# Nanobody mutants against a HigA antidote protein

The target is a bacterial addiction module antidote protein of the HigA family.

Target sequence: MKAKKLSPVHPGEVLLEEFLLPLGLSQNRLALDIGVPARRINEIVHEKRAVTADTALRLARYFNMSAQFWSGLQMDYDLDMAEDRLASRLDREVRPRAA

Starting nanobody, numbered sequentially along the chain: QGQLVESGGGLVQPGGSLRLSCADAGDLFGRSNMAWYRQAPGKERELVARIFTNGDTIYADFVKGRFTISRDNAKSTLYLQMNSLKPEDTAMYYCARRIPGRRGNAYWGQGTRVTVSA

Computed backbone of the complex, before any changes:
């Protein structure tokens, strides 16, 4: 085993631990400032809701970062979760295209 | 164990500049979000700046464009360029490493002292 795969990282963990908590920014304040319902931010932080393109664009504008930062985290999370769920099924059900 | 070693602190006059460095002997620097925090006497530790693995940065409001965080992944070194220093910047400055997926875990150095004295 050469390297260990890190646990899947939901964008909500990153939003909470790397942005909100360190900046002293509440979920309610963020929601107000980016024009979304507070419930959306809460559900993202609790990892019950995906970051959509709409949310990614709002967060990117607010934090002056690329929208791809947020969308990339979500894509990586979705792929990691699906890979864990589908591992043996992919080998059984999908035949690689012969080169 | 955190193997973060800060340097570059010192005594400086108001308006002066310092460059802090943080060497990371660990093997996860390039995969880590890095940050500078500071703690003034009697105050809570607070974020100064964070740099993500993709190079994006965020800064605390009090920085107001005076500080620049940067990283050199080839040297596993984090920097903080501090310009226009004020007496209120006097604090112990800490390097921190956080690996996503390790909720609540930040690895800290021992800190380097910055004193801005009139």
């Amino acid at each position: 085993m050469k390297a260990k795969k890190l646990s899947p990282v939901h964008p909500g963990e990153v939003l909470l631990e790397e942005f909100l908590l360190p900046l002293g920014l509440s979920q309610n304040r963020l929601a107000l400032d980016i024009g979304v319902p507070a419930r959306r931010i809460n559900e993202i932080v609790h990892e019950k809701r995906a970051v959509t393109a709409d949310t990614a664009l709002r967060l990117a504008r607010y934090f002056n970062m690329s929208a791809q930062f947020w969308s990339g985290l979500q894509m990586d999370y979705d792929l990691d979760m699906a890979e864990d769920r589908l591992a043996s099924r992919l080998d059984r059900e999908v035949r690689p295209r012969a080169a | 164990q955190g193997q973060l070693v800060e340097s570059g602190g010192g005594l400086v006059q108001p308006g002066g500049s310092l460059r802090l460095s943080c060497a990371d002997a660990g093997d996860l620097f390039g995969r880590s979000n890095m940050a500078w925090y500071r703690q003034a006497p009697g105050k809570e530790r607070e974020l100064v700046a964070r740099i993500f693995t993709n190079g994006d940065t965020i800064y605390a409001d009090f920085v107001k464009g005076r500080f620049t965080i940067s990283r050199d992944n080839a040297k596993s070194t984090l920097y903080l360029q501090m310009n226009s220093l004020k007496p209120e910047d006097t604090a112990m400055y800490y390097c921190a490493r956080r690996i996503p997926g390790r909720r609540g875990n930040a690895y800290w150095g021992q800190g380097t002292r910055v004193t801005v004295s009139a």

All structures and binding outcomes here are computed predictions, with no measurements behind them.

## 1. R98K and I99F

Q: In the binder's CDR3, Arg98 forms salt bridges with target Glu13 and Glu18 and lies against Glu17 and Glu18. Its neighbour Ile99 makes no lasting contact. Are R98K and I99F predicted to make a better binder?

A: No, a worse one, so the starting design remains the baseline. Lys98 only grazes target Glu18, although binder Arg103 gains a salt bridge to target Glu13. Lysine may be unable to span the acids as arginine's broad guanidinium group does, but I99F could also contribute.

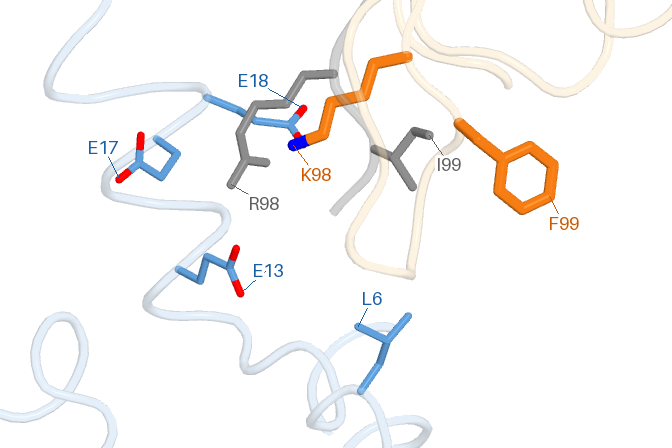
R98K and I99F near target Glu13, Glu17 and Glu18, with old side chains gray, new ones orange and target residues blue. Each close-up shows one of several predicted models, with close polar atoms joined by dashes; only those that persist from model to model count as bonds in the text.

## 2. R50H and I58Y

Q: In CDR2, Arg50 forms a salt bridge with target Glu18 and hydrogen-bonds to its backbone, while Ile58 rests on target Phe19 and Leu23. Do R50H and I58Y make the modelled association less stable?

A: No, predicted stability is about the same, and the baseline stays. His50 keeps the hydrogen bond without the salt bridge, while Tyr58 additionally reaches target Phe63 and Met65. Broader packing may offset the lost charge pairing.

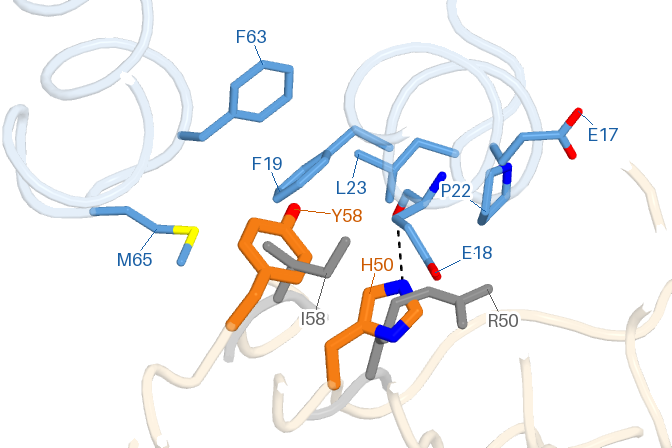
R50H and I58Y with target Glu18, Phe19, Leu23, Phe63 and Met65.

## 3. D56L

Q: Asp56 in CDR2 lies against target Met65. After D56L, how well is the nanobody expected to bind?

A: Probably far less well than before. The mutant has no reliably predicted placement, so its contacts cannot explain the result. Leucine might seem a natural partner for methionine, but this position appears to need something polar or acidic.

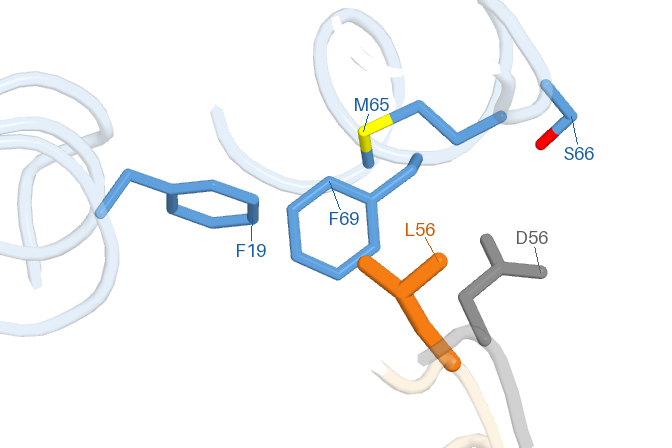
D56L with target Phe19, Met65, Ser66 and Phe69.

## 4. D56E

Q: D56E lengthens the same binder side chain beside target Met65 by one carbon and keeps its charge. Is it predicted to make the binder stickier?

A: Yes, likely stickier, and this mutant becomes the baseline. Glu56 still touches target Met65 and now meets Ser66, hydrogen-bonding to its backbone and side chain. The added length probably brings the carboxylate within reach of these donors.

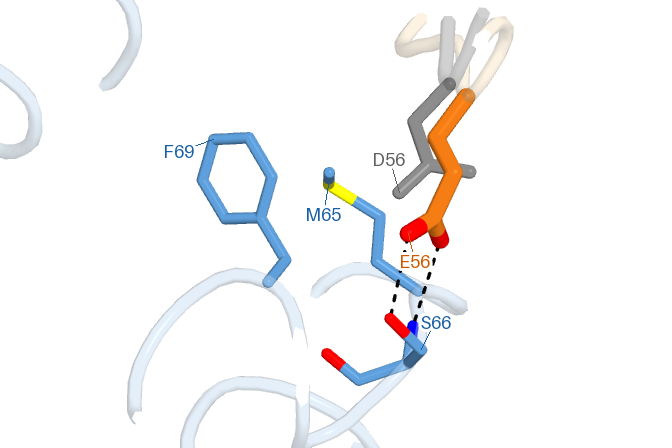
D56E with target Met65, Ser66 and Phe69.

## 5. R98I and G104V

Q: In CDR3, Arg98 pairs with target Glu13 and Glu18, and the backbone of Gly104 hydrogen-bonds to target Glu17. For predicted binding, is R98I with G104V an upgrade or a downgrade?

A: A large downgrade. Ile98 merely brushes target Glu18, and Val104 has no persistent contact. Isoleucine cannot pair with acids, and valine may disfavor a backbone shape that glycine allows. Either could account for the loss.

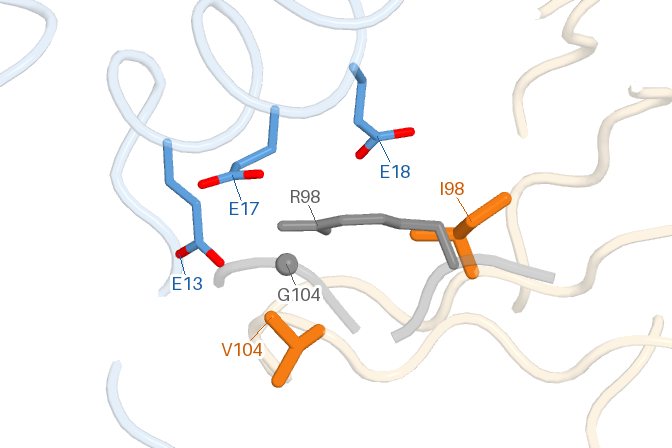
R98I and G104V with target Glu13, Glu17 and Glu18.

## 6. I99P and R102Y

Q: Also in CDR3, Ile99 has no regular partner on the target, and Arg102 skims target Leu6 and Glu13. Do I99P and R102Y make a better binder in the prediction?

A: No, a worse one. Tyr102 settles against target Leu6, but binder Pro100 leaves target Val9, and binder Gly101 loses its backbone hydrogen bond to target Glu13. These neighbouring losses suggest a reshaped loop, perhaps because proline restricts the backbone.

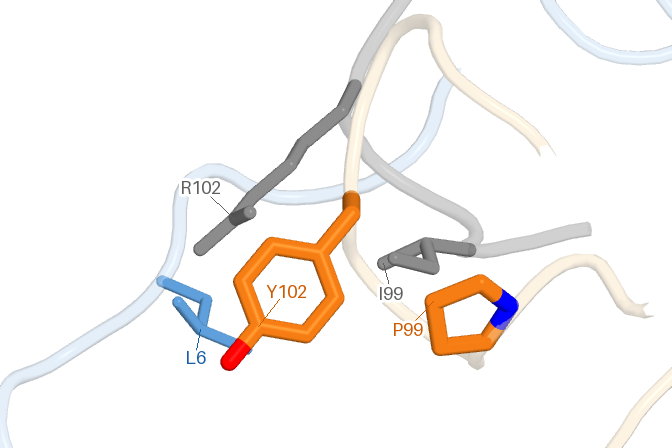
I99P and R102Y with target Leu6, the old binder laid onto the new pose.

## 7. F52N and R102E

Q: Phe52 in CDR2 sits among target Glu18, Phe19, Met65 and Phe69, while binder Arg102 lightly touches target Leu6 and Glu13. Do F52N and R102E make the computed association less stable?

A: Yes, it is predicted to be far less stable, and the binder sits differently. Asn52 hydrogen-bonds to target Glu17, and Glu102 makes no lasting contact. Losing the aromatic ring probably matters, though adding negative charge near an acidic surface may hurt too.

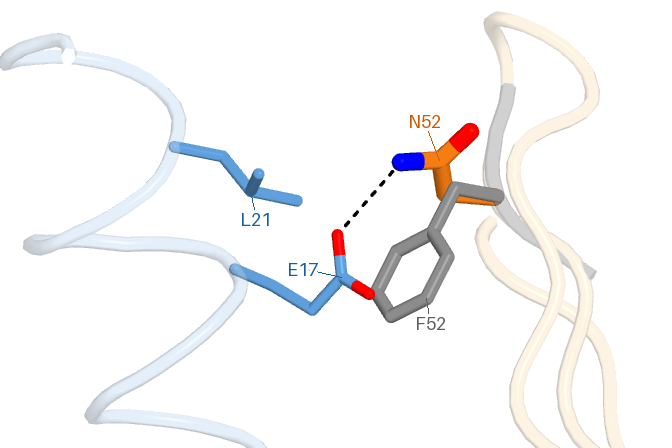
F52N with target Glu17 and Leu21, the old binder laid onto the new pose.

## 8. E56L and P100A

Q: Binder Glu56 touches target Met65 and hydrogen-bonds to Ser66, while Pro100 in CDR3 rests on target Val9. After E56L and P100A, how well is the nanobody expected to bind?

A: Probably far less well, with no dependable binding geometry. This echoes mutant 3, so Leu56, whose side chain cannot hydrogen-bond, may be enough to cause the decline. The effect of P100A is unresolved.

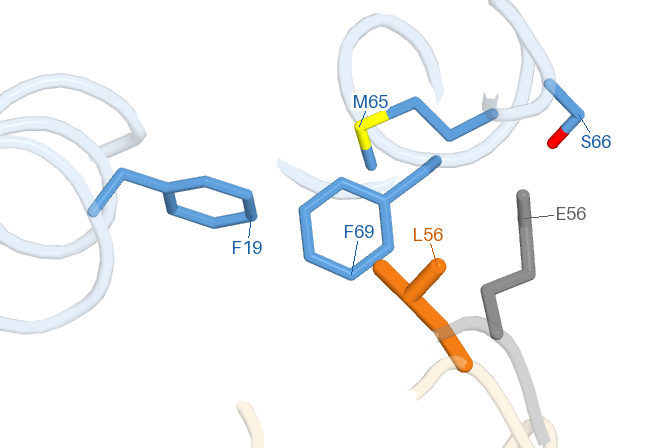
E56L with target Phe19, Met65, Ser66 and Phe69.

## 9. Y59R and P100D

Q: Tyr59 in CDR2 grazes target Leu23, and binder Pro100 contacts target Val9. Are Y59R and P100D predicted to make the binder stickier?

A: No, likely less sticky. Arg59 still grazes target Leu23, but Asp100 finds no steady partner. Binder Asn33 in CDR1 loses its hold on target Glu18, and the salt bridge to target Glu13 passes from binder Arg98 to Arg103. Aspartate plausibly suits neither the nonpolar valine nor the nearby acids, though it was not tested alone.

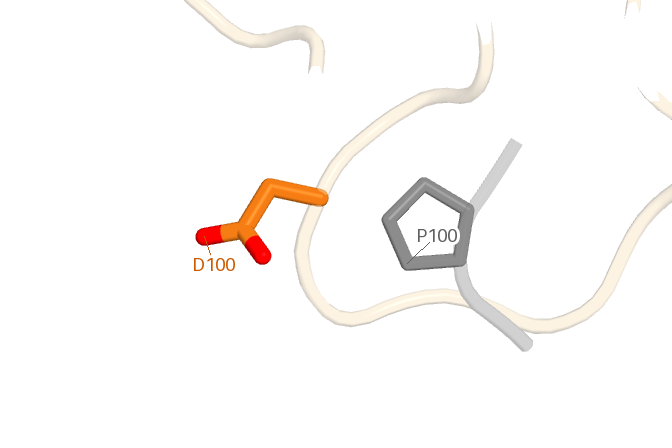
P100D, with the old binder laid onto the new pose and no target residue close enough to draw.

## 10. E56K and I99W

Q: Binder Glu56 accepts hydrogen bonds from target Ser66, while binder Ile99 makes no consistent contact. For predicted binding, is E56K with I99W an upgrade or a downgrade?

A: A large downgrade, with no trustworthy arrangement of the complex to inspect. Lysine reverses the charge and cannot accept those hydrogen bonds, which is a plausible cause. The bulky tryptophan might also disturb CDR3.

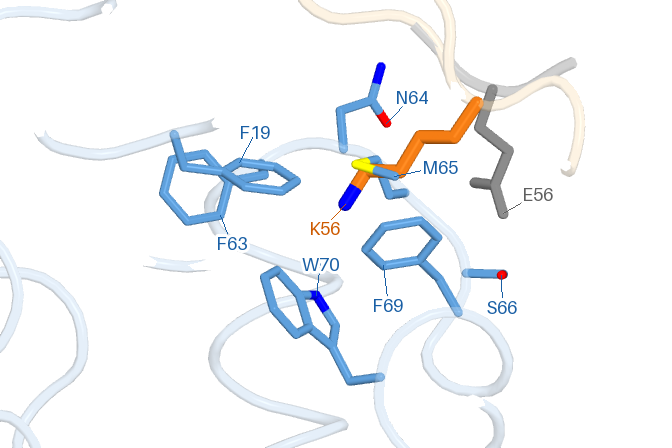
E56K laid onto the earlier design's pose, near target Phe19, Met65, Ser66 and Phe69.

## 11. R50Y and G104R

Q: Binder Arg50 holds target Glu18 through charge pairing and hydrogen bonding, and the backbone of binder Gly104 bonds to target Glu17. Are R50Y and G104R expected to make a better binder?

A: No, a far worse one, whose position on the target is uncertain. Mutant 2 tolerated losing the Arg50 salt bridge, albeit alongside I58Y, so charge may not be the whole explanation. Tyrosine's bulk or the loss of glycine's flexibility could be responsible.

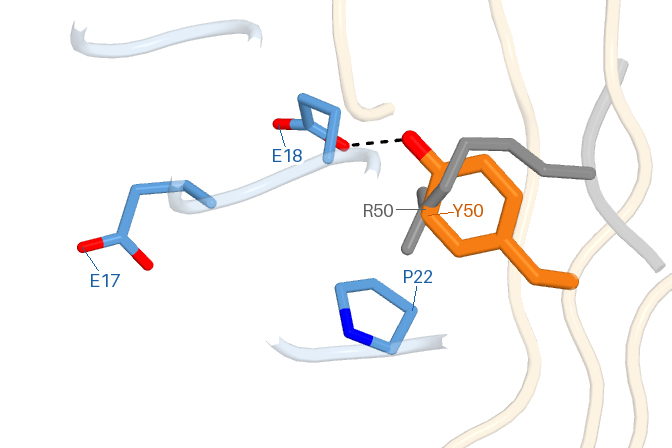
R50Y with target Glu17, Glu18 and Pro22.

## 12. N54M and R98N

Q: Asn54 in CDR2 just reaches target Phe69, and binder Arg98 bridges target Glu13 and Glu18. Do N54M and R98N make the modelled association less stable?

A: Yes, predicted stability falls. Met54 has no lasting contact, and the short, neutral Asn98 only skims target Glu18. Binder Phe52 leaves target Met65, while binder Glu56 trades its hydrogen bonds to target Ser66 for contact with Phe69. Losses in both loops probably contribute.

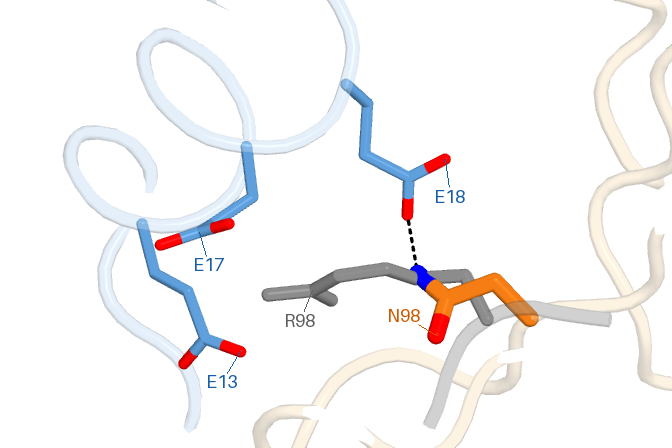
R98N with target Glu13, Glu17 and Glu18.

## 13. G30R and I58L

Q: Gly30 in CDR1 has no regular target partner, and binder Ile58 lies against target Phe19 and Leu23. After G30R and I58L, how well is the nanobody expected to bind?

A: Probably better than before, and both mutations join D56E in the baseline. Leu58 keeps the old contacts and adds target Phe63, so its different branching may fit this hydrophobic patch better. Arg30 makes no steady contact, but longer-range attraction to the target's acids could also help.

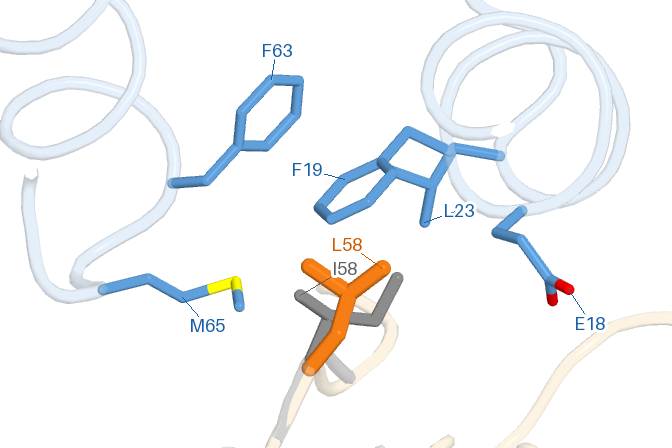
I58L with target Phe19, Leu23, Phe63 and Met65.

## 14. F52W and P100F

Q: Binder Phe52 nestles against target Glu18, Phe19, Met65 and Phe69, and binder Pro100 against target Val9. Are the larger rings of F52W and P100F predicted to make the binder stickier?

A: No, likely far less sticky. Trp52 keeps the same partners and adds a hydrogen bond to target Glu18, but Phe100 loses target Val9. Binder Arg98 lets go of target Glu13 and Glu17, and binder Asn33 no longer presses against target Glu18. The extra bulk at either position may displace these neighbours.

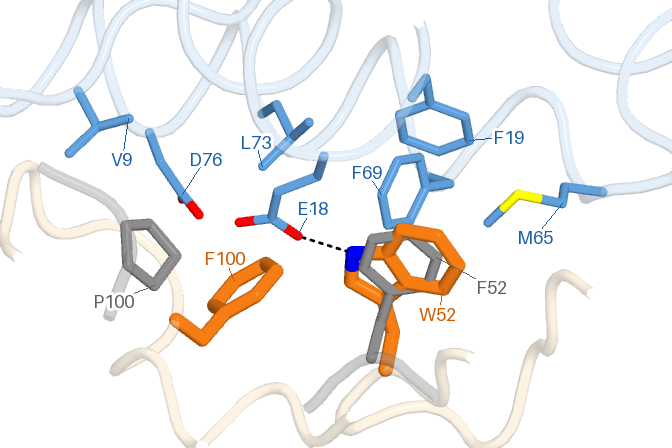
F52W and P100F with target Val9, Glu18, Phe19, Met65 and Phe69.

## 15. N54R and R102S

Q: Binder Asn54 and Arg102 make only glancing contact, with target Phe69 and Glu13 respectively. For predicted binding, is N54R with R102S an upgrade or a downgrade?

A: A downgrade. Ser102 still brushes target Glu13, and Arg54 has no stable partner. Binder Glu56 gives up target Ser66 and touches Phe69 instead. A similar shift accompanied N54M, suggesting that Asn54 helps position Glu56, although neither mutant changes Asn54 alone.

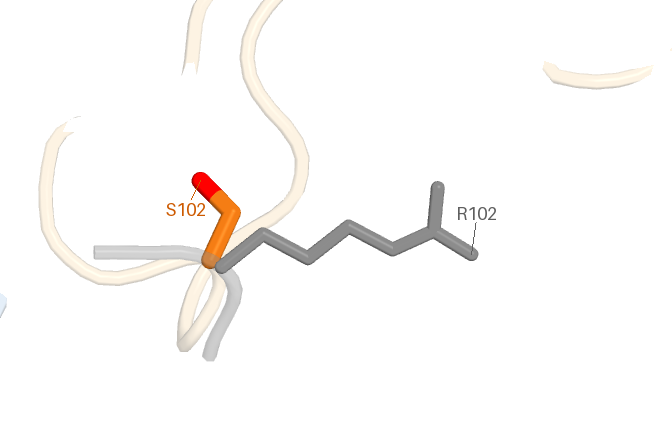
R102S, with no target residue close enough to draw.

## 16. F52V

Q: F52V replaces the binder ring that touches target Glu18, Phe19, Met65 and Phe69 with a smaller hydrophobic group. Is it predicted to make a better binder?

A: No, a far worse one. Val52 retains target Met65 and Phe69 but no longer reaches Glu18 or Phe19. This single mutation suggests that hydrophobicity is not enough, and that the position needs phenylalanine's reach and flat face.

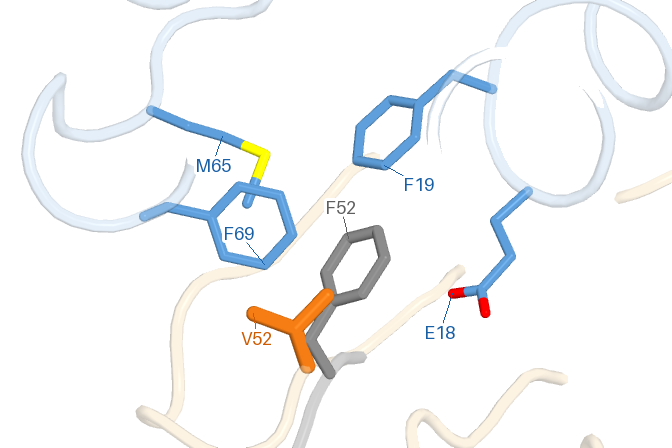
F52V with target Glu18, Phe19, Met65 and Phe69.

## 17. E56V and G101L

Q: Binder Glu56 hydrogen-bonds to target Ser66, and the backbone of Gly101 in CDR3 does so to target Glu13. Do E56V and G101L make the computed association less stable?

A: Yes, far less stable in the prediction, which yields no convincing placement. Every mutant lacking an acid at binder position 56 has fared this way, pointing to the carboxylate. Leu101 may additionally strain the loop.

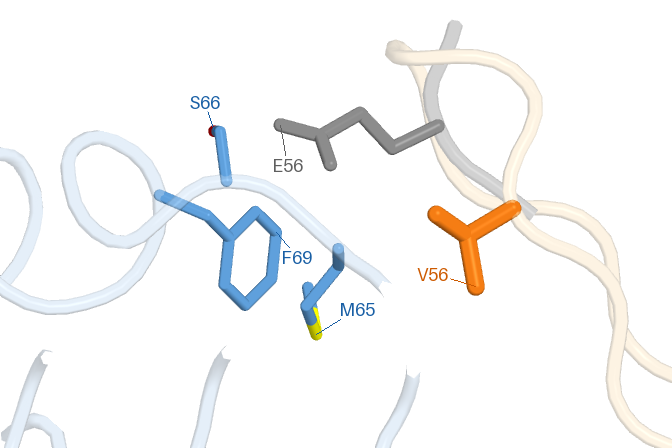
E56V with target Met65, Ser66 and Phe69.

## 18. R102S and A106T

Q: In CDR3, Arg102 lightly touches target Glu13, and Ala106 makes no persistent contact. After R102S and A106T, how well is the nanobody expected to bind?

A: Probably better than before, and both mutations are kept. The backbones of binder Ser102 and Arg103 now hydrogen-bond to target Glu13, while Thr106 has no steady partner. The loop may sit more favorably around that acid. Because R102S did not produce these bonds in mutant 15, it cannot take the credit alone.

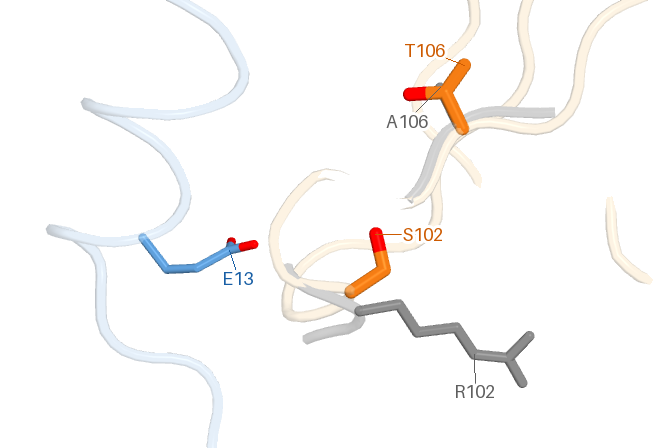
R102S and A106T with target Glu13.

## What this target wants from a binder

The best design in the series carries G30R, D56E, I58L, R102S and A106T. It is predicted to bind far better than the start, with a confidently modelled interface.

Final sequence: QGQLVESGGGLVQPGGSLRLSCADAGDLFRRSNMAWYRQAPGKERELVARIFTNGETLYADFVKGRFTISRDNAKSTLYLQMNSLKPEDTAMYYCARRIPGSRGNTYWGQGTRVTVSA

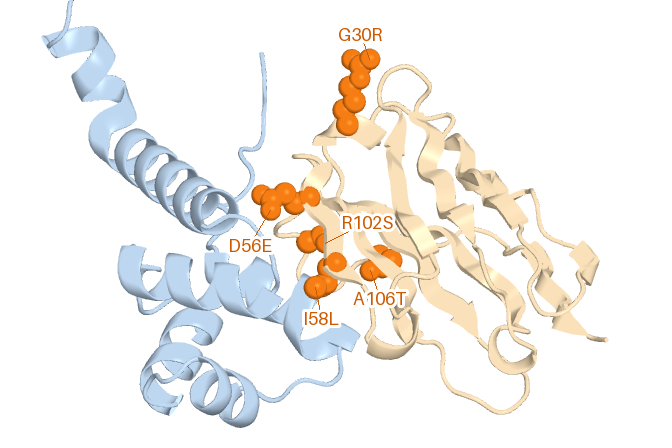
The final complex, with the target pale blue, the binder pale orange and side chains that differ from the start as orange spheres.

Against the target's helical Glu13, Glu17 and Glu18, the predictions favor positive charge and hydrogen-bond donors. The binder supplies Arg98, Arg50, Asn33 and the backbone of residues 101 to 103, with Arg103 also pairing with target Glu47.

For the hydrophobic surface around target Phe19, they favor phenylalanine at binder position 52 and a nonpolar side chain at 58. Leu58 ranks best, though it arrives with Arg30 and its contact with target Phe63 is absent from the final model. Framework Leu47 covers target Pro22 and Leu23, and binder Pro100 covers target Val9. At binder position 56, they favor an acid, preferably glutamate, which reaches target Ser66.

The predictions argue against shrinking binder Phe52 or making position 56 hydrophobic. On the weaker evidence of paired mutations, they also discourage lysine at 56 and replacing binder Arg98, Asn54, Ile99, Pro100, Gly101 or Gly104, several of which may matter mainly for loop shape.